# Side-chain replacements in a minibinder against a plasmid maintenance system killer protein

The target was a plasmid maintenance system killer protein: MRIVFADDDLALIETDEAGTTRLPVGVIKSARRKLTLLRAAIDDRSLRNWKSLHYEKLRGDRESQRSIRLNDQYRMVFELDEETEPQTVTILKIEDYH

The starting design was a 71-residue minibinder: SRRYRRDVRTLRAYFHLLSVMRNTLAELIADGDPEAAYWADDIELLKDMIERQKGRVRRSYRNAEAGGDDQ

Folding the sequences together gives this model.
């Protein structure tokens, strides 16, 4: 899948400037692993099959959004465009979901 | 051909991901993290995907030699 970052600050996660995100180091490391997994995935079905992602659809006003777990406290939120080839993942934010 | 090159790139991406997953699993086991079981299951799934992708690369190569494009 193709990765697009909605916020340029999020794109720094995979660079040597990831510290400027002020995210915990463990969250940055988890995010990098999960971005590698997202890039290798083909479609939505592939994402559902990866147990390590803990892939979920969000509810309510966020029903267009999906999440994958980074740790016990943080999740990565994105949208899928299934009409492009390759399918596009737009990373919206990393958030504390508690 | 474009299809052959795409299928080879996909296979390379899967091998790169396998390396990342194996390193992650080793770290989680060393830490006693229960998430290790999920990563171990995903590694087995990825191994199956790699074998299927090798088949796609072989077919794409044969089709490219026969003058087919994007089959």
């Amino acid at each position: 899948m193709r990765i697009v970052f909605a916020d340029d600050d999020l794109a720094l996660i995979e660079t040597d400037e990831a510290g400027t995100t002020r995210l915990p180091v463990g969250v940055i490391k988890s995010a990098r692993r999960k971005l590698t997994l997202l890039r290798a995935a083909i479609d939505d079905r592939s994402l559902r099959n990866w147990k390590s992602l803990h892939y979920e659809k969000l509810r309510g006003d966020r029903e267009s959004q999906r999440s994958i777990r980074l740790n016990d406290q943080y999740r990565m939120v994105f949208e899928l465009d299934e009409e492009t080839e390759p399918q596009t993942v737009t990373i919206l934010k990393i958030e504390d979901y508690h | 051909s474009r299809r052959y090159r795409r299928d080879v790139r996909t296979l390379r991406a899967y091998f790169h991901l396998l390396s990342v997953m194996r390193n992650t699993l080793a770290e989680l086991i060393a830490d006693g993290d229960p998430e290790a079981a999920y990563w171990a299951d995903d590694i087995e799934l990825l191994k199956d995907m790699i074998e299927r992708q090798k088949g796609r690369v072989r077919r794409s190569y044969r089709n490219a030699e026969a003058g087919g494009d994007d089959q």

The site was largely helical. Target Leu37, Ala40, Ala41, Ile42 and Trp50 formed a hydrophobic patch, bordered by the basic Lys29, Arg33 and Lys34 and by the polar Asn49, Lys51 and Ser52. The binder laid two helices across it, the first carrying Leu17, Met21 and Thr24, the second Tyr38, Trp39 and Asp42. All structures and effects on binding described here were computed, not measured.

## Mutant 1: R22E, T24I, L46Q

In the binder's first helix, Arg22 had no steady partner, while Thr24 lay against target Arg33 and hydrogen-bonded to it. Leu46, in the second, rested on target Trp50. Predicted binding strength for this mutant was higher than for the starting design.

Ile24 kept the packing on Arg33 without the hydrogen bond, Gln46 left Trp50 to hydrogen-bond with target Ser46, and Glu22 stayed free. Binder Tyr14 also engaged target Ile42 and Arg45. Isoleucine may suit the aliphatic stem of arginine, but no replacement could be credited alone. All three were carried forward as the running best.

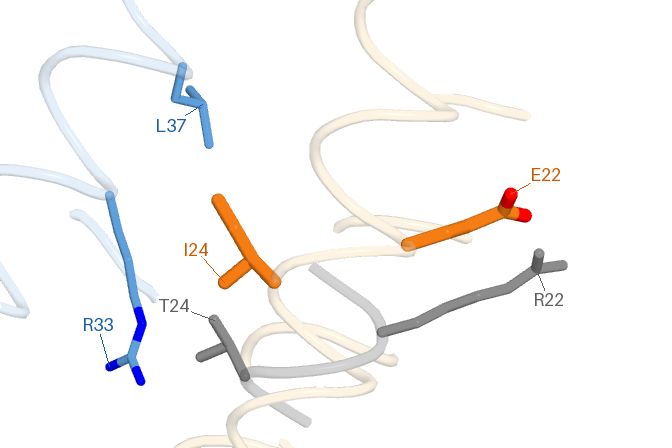
T24I and R22E with target Arg33 and Leu37, showing old side chains in gray, new ones in orange and target residues in blue. These views use one predicted model apiece and draw its polar contacts as dashes; the text counts only contacts that most of the models share.

## Mutant 2: Y38E, Q46L, M49Q

Binder Tyr38 lay over target Lys51 and Ser52, while Gln46 hydrogen-bonded to target Ser46 and Met49 grazed it. This mutant was predicted to stick about as well as the running best, which was kept.

Glu38 preserved the packing and added a hydrogen bond to target His54. Leu46 only brushed target Trp50, and Gln49 remained peripheral. Position 38 apparently did not need an aromatic ring.

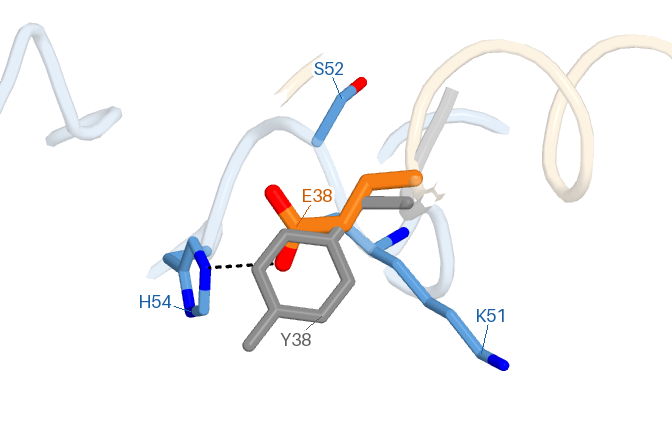
Y38E with target Lys51, Ser52 and His54.

## Mutant 3: L17I, E27W, D31Y

Binder Leu17 sat among target Leu37, Ala40, Ala41 and Trp50. Farther along the helix, Glu27 formed a salt bridge with target Arg33, and Asp31 with both Lys29 and Arg33. The modelled interface bound far worse than that of the running best.

Ile17 no longer reached Leu37, Trp27 lay against Arg33 without pairing its charge, and Tyr31 had no steady contact. A poorer fit of the β-branched side chain and the loss of salt bridges may both have contributed.

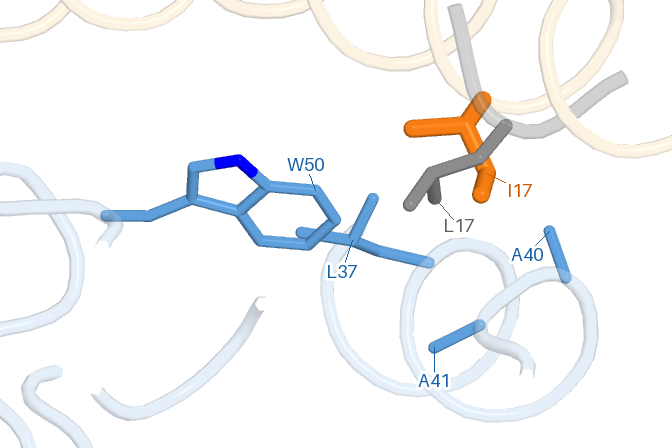
L17I with target Leu37, Ala40, Ala41 and Trp50.

## Mutant 4: A13L, M21I, D31Y

Binder Ala13 skimmed target Ala40 and Ile42, Met21 leaned on target Trp50, and Asp31 paired with target Lys29 and Arg33. With these replacements, the binder was expected to hold the target far more loosely than the running best.

Leu13 met Ile42 and Ile21 touched both Trp50 and target Leu37, while Tyr31 gave up the salt bridges. Binder His16 lost its contact with target Ala40. The new hydrophobic shapes may have altered how the first helix seated, although the contacts did not clearly explain so large a drop.

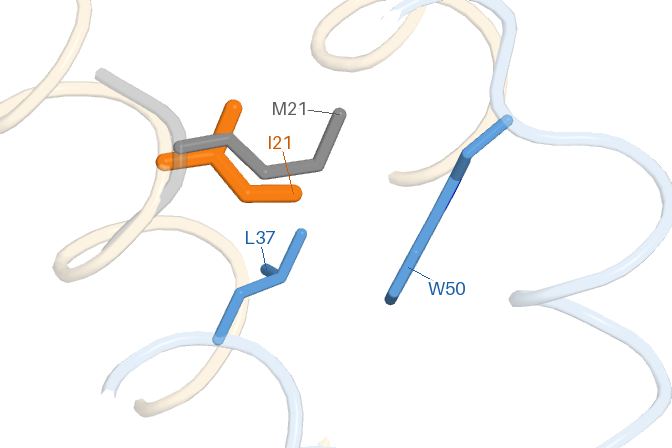
M21I with target Leu37 and Trp50.

## Mutant 5: M21N, E27Y, Q46L

Binder Met21, Glu27 and Gln46 engaged target Trp50, Arg33 and Ser46, respectively. Computed binding after their replacement was far weaker than for the running best.

Asn21 left Trp50 and scarcely reached target Leu37, Tyr27 found no stable partner, and Leu46 settled back on Trp50. The salt bridge from binder Asp31 to target Lys29 also disappeared. A short polar amide is probably a poor substitute for methionine beside an indole ring, though its effect was not isolated.

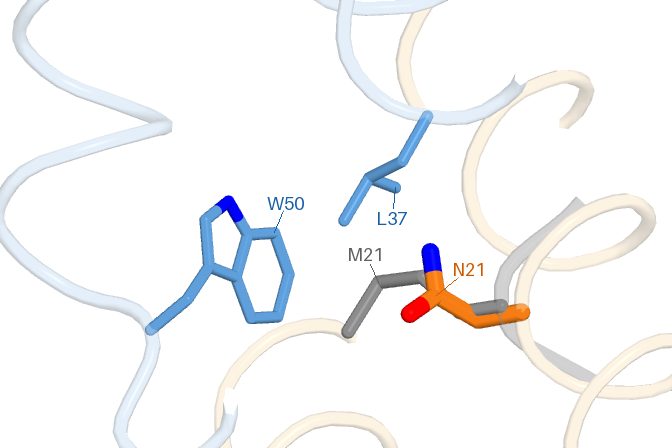
M21N with target Leu37 and Trp50.

## Mutant 6: L17E, D42N

Binder Leu17 occupied the hydrophobic patch. Asp42, on the second helix, lay against target Trp50 and Lys51 and hydrogen-bonded to the backbone of Lys51 and Ser52 and to the Ser52 hydroxyl. Predicted binding strength was lower than for the running best.

Glu17 made hydrogen bonds to target Ser46 and the Ile42 backbone but abandoned Leu37 and Trp50. Asn42 kept Trp50 and the Ser52 hydroxyl while losing the backbone bonds. The new polar contacts may not have repaid the cost of putting a carboxylate on a hydrophobic surface.

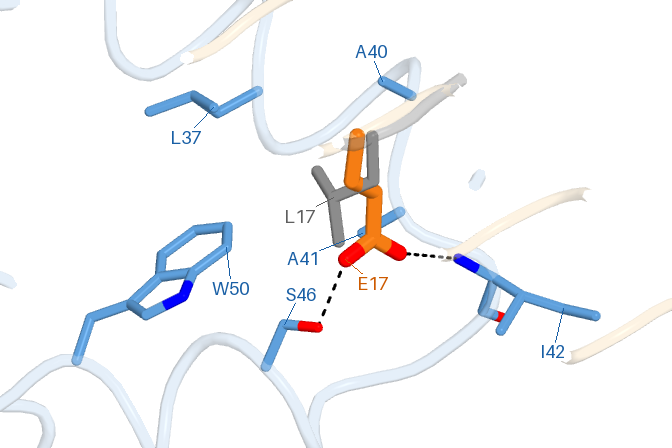
L17E with target Leu37, Ala40, Ala41, Ile42, Ser46 and Trp50.

## Mutant 7: Y38F, D41N

Binder Tyr38 covered target Lys51 and Ser52, and Asp41, a turn away, formed a salt bridge with that lysine. The binder bearing both replacements was predicted to stick about as well as the running best and was not adopted.

Phe38 kept only Ser52, and Asn41 hardly touched Lys51. The salt bridge seemed dispensable, as is common where water competes for both charges.

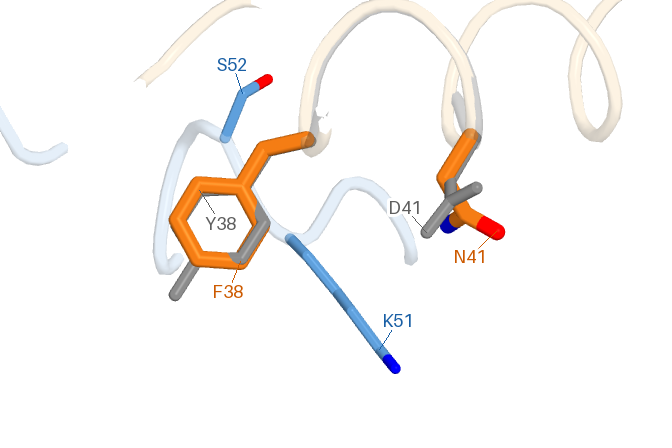
Y38F and D41N with target Lys51 and Ser52.

## Mutant 8: T10I, Y14H, M49E

Early in the first helix, binder Thr10 and Tyr14 touched target Ile42, and the tyrosine hydrogen-bonded to target Arg45. Met49 grazed target Ser46. In the prediction, this interface bound much like that of the running best, which stayed.

His14 retained Ile42 but not Arg45, and neither Ile10 nor Glu49 made a lasting contact. This suggested that the Arg45 hydrogen bond and these outlying positions contributed little.

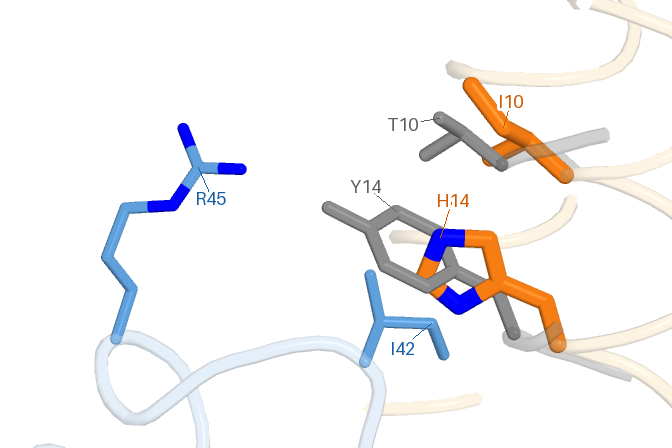
Y14H and T10I with target Ile42 and Arg45.

## Mutant 9: Y14W, Y38D, D42Y

Binder Tyr14 spanned target Ile42 and Arg45, Tyr38 lay on target Lys51 and Ser52, and Asp42 gripped the target's Trp50 to Ser52 segment. With all three replaced, the binder was expected to bind about as before, so the running best stood.

Trp14 rested on Arg45, and Asp38 made only glancing contacts. Tyr42 kept Trp50 and a hydrogen bond to Ser52, and found the backbone of target Leu53. Its hydroxyl may have partly substituted for the carboxylate.

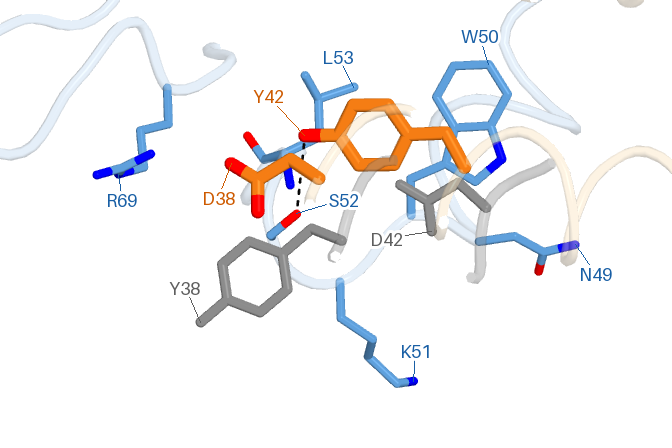
D42Y and Y38D with target Asn49, Trp50, Lys51, Ser52, Leu53 and Arg69.

## Mutant 10: L17W, D42L

Binder Leu17 nestled between target Leu37, Ala40, Ala41 and Trp50, and Asp42 hydrogen-bonded to target Lys51 and Ser52. Predicted binding after these replacements was far weaker than for the running best.

Trp17 kept the leucine's partners, adding target Ser46 and a hydrogen bond to the Leu37 backbone, but binder Val20 and Met21 lost their packing. Leu42 touched target Asn49, Trp50 and Leu53 with no hydrogen bonds. The indole probably displaced its neighbours, while Leu42 may have left polar target groups unsatisfied.

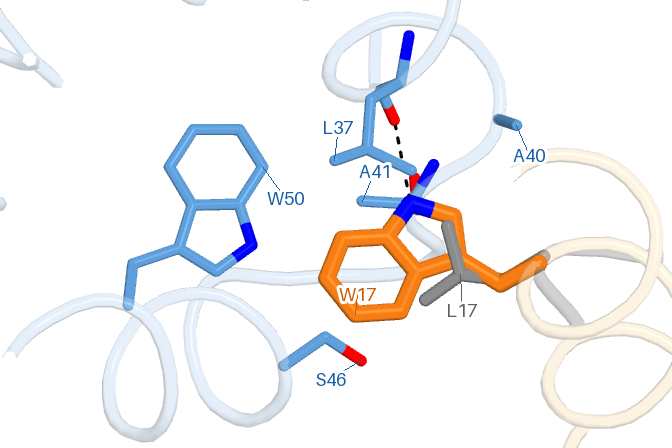
L17W with target Leu37, Ala40, Ala41, Ser46 and Trp50.

## Mutant 11: E27L, D31L, L45K

Binder Glu27 and Asp31 paired with target Arg33, and Asp31 also with Lys29. Leu45 lightly touched target Asn49 and Trp50. Computed binding strength was roughly level with the running best, which was retained.

Both leucines gave up the salt bridges, whereas Lys45 hydrogen-bonded to the Asn49 backbone. Either those bridges were worth little or the new bond offset their loss.

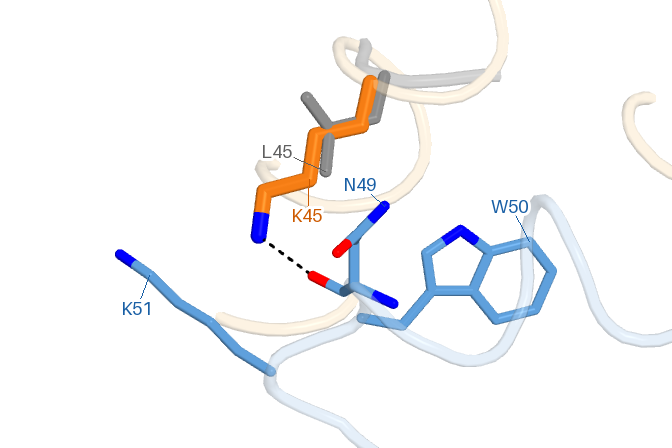
L45K with target Asn49, Trp50 and Lys51.

## Mutant 12: A13M, I24V, E27A

Binder Ala13 just reached target Ala40 and Ile42, while Ile24 lay against target Arg33 and Glu27 paired with its charge. This mutant was predicted to stick worse than the running best.

Met13 gained packing on Ile42, Val24 stayed on Arg33, and Ala27 lost the salt bridge. Thinner coverage of Arg33 could explain the decline, as could bulk at position 13, a feature shared with mutant 4.

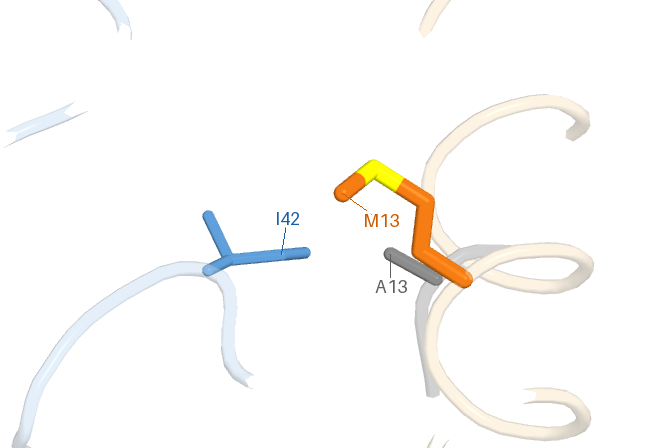
A13M with target Ile42.

## Mutant 13: L28Y, D31Y, R56E

Binder Leu28 brushed target Arg33, Asp31 bridged to target Lys29 and Arg33, and Arg56, on the second helix, had no steady partner. The modelled interface bound about the same as that of the running best, and nothing was carried forward.

Tyr28 lay against Arg33, while Tyr31 and Glu56 made no stable contact. Unless Tyr28 compensated, D31Y alone was unlikely to account for the large losses in mutants 3 and 4.

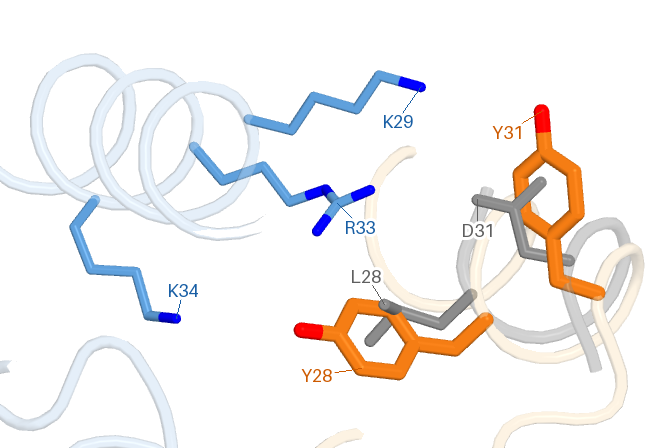
D31Y and L28Y with target Lys29, Arg33 and Lys34.

## Mutant 14: L17F, R56F

Binder Leu17 contacted target Leu37, Ala40, Ala41 and Trp50, whereas Arg56 made no lasting contact. With phenylalanine at both positions, the binder was expected to bind more loosely than the running best.

Phe17 added target Ser46 and Leu47, and Phe56 stayed off the target. On the second helix, however, binder Tyr38 and Asp41 lost packing on target Lys51, and Trp39 on target Ser52. The larger ring at 17 may have shifted the binder enough to outweigh its extra contacts.

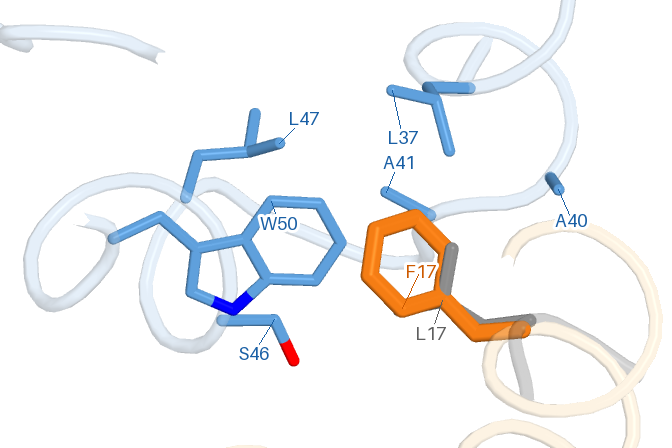
L17F with target Leu37, Ala40, Ala41, Ser46, Leu47 and Trp50.

## Mutant 15: Y14K, W39N, L45H

Binder Trp39 stretched across target Lys34, Leu37 and Ser52. Tyr14 engaged target Ile42 and Arg45, and Leu45 skimmed target Asn49 and Trp50. Computed binding after these replacements was far weaker than for the running best.

Lys14 still touched Ile42 and His45 remained marginal, but Asn39 kept only a faint contact with Ser52. Since positions 14 and 45 had tolerated other replacements, losing the aromatic surface at 39 was the likeliest cause.

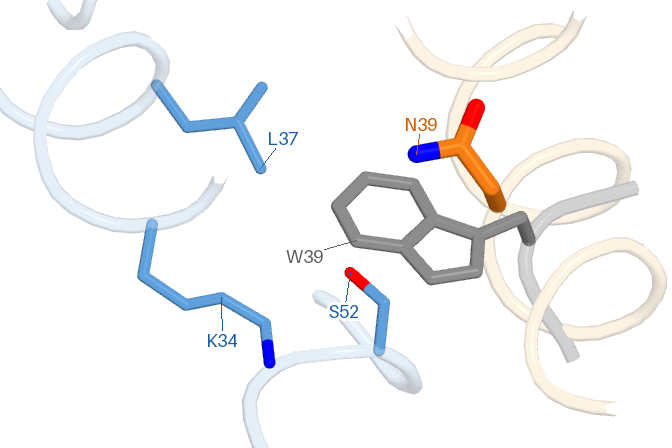
W39N with target Lys34, Leu37 and Ser52.

## Mutant 16: D42N, L45R

Binder Asp42 hydrogen-bonded to target Lys51 and Ser52, and Leu45 sat at the fringe of target Asn49 and Trp50. Predicted binding strength was about level with the running best, which remained in place.

Asn42 again lost the backbone bonds but kept the Ser52 hydroxyl. Arg45 lay along Asn49, Trp50 and Lys51 and hydrogen-bonded through its backbone to Asn49, although its charge came close to that of Lys51. These gains may have balanced the losses, or D42N may simply be mild, which would implicate L17E in mutant 6.

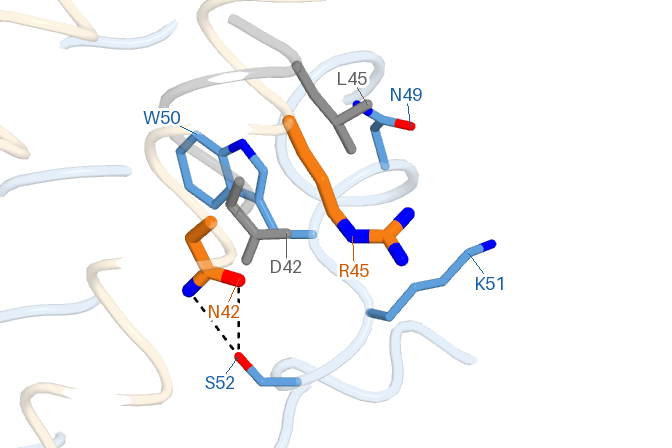
D42N and L45R with target Asn49, Trp50, Lys51 and Ser52.

## Mutant 17: Y38D, W39F

Binder Tyr38 rested on target Lys51 and Ser52, and its neighbour Trp39 on target Lys34, Leu37 and Ser52. The modelled interface bound better than that of the running best, and both replacements were carried forward.

Asp38 kept the tyrosine's partners, and Phe39 retained Leu37 and Ser52 but released Lys34. That lysine formed a salt bridge with binder Glu35, while binder Leu28 and Asp33 engaged target Arg33. The smaller ring may have made room for charge pairing, and an acid should suit the vicinity of Lys51, but neither replacement was tested alone.

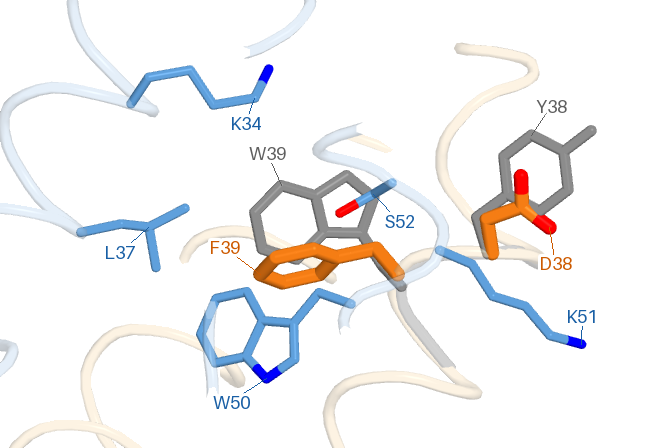
W39F and Y38D with target Lys34, Leu37, Trp50, Lys51 and Ser52.

## The final design

Mutant 17 was the overall best, carrying R22E, T24I, Y38D, W39F and L46Q. It was predicted to bind far better than the starting design, and its interface was modelled with confidence.

Its sequence was: SRRYRRDVRTLRAYFHLLSVMENILAELIADGDPEAADFADDIELQKDMIERQKGRVRRSYRNAEAGGDDQ

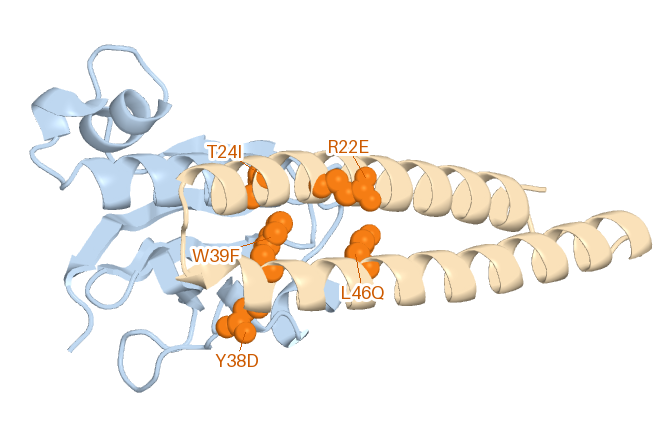
The final complex, with the target in pale blue, the binder in pale orange and side chains that differ from the start as orange spheres.

## What this target wants from a binder

The predictions favor moderately sized hydrophobic side chains on the patch around target Leu37, Ala40 and Trp50: leucine at binder position 17, methionine at 21 and an aromatic ring at 39, where phenylalanine did best in company with Asp38. At 42 they favor a side chain that hydrogen-bonds to target Ser52. Aspartate also reached the adjoining backbone, though asparagine and tyrosine were tolerated in some combinations.

Along the target's basic edge, the favored design placed binder Ile24 and Leu28 against target Arg33 and offered acids to target Lys29, Arg33, Lys34, Lys51 and Arg69. Several of those salt bridges could be traded away without a clear predicted cost, and binder positions 38 and 49 accepted varied side chains.

The predictions argue against β-branched, charged or aromatic residues at 17, isoleucine or asparagine at 21, bulk at 13, a small polar residue at 39 and leucine at 42. Each came with other replacements, so these remain inferences. The best supported is to keep Leu17, since every mutant that replaced it was predicted to bind worse, even when the new side chain touched more of the target.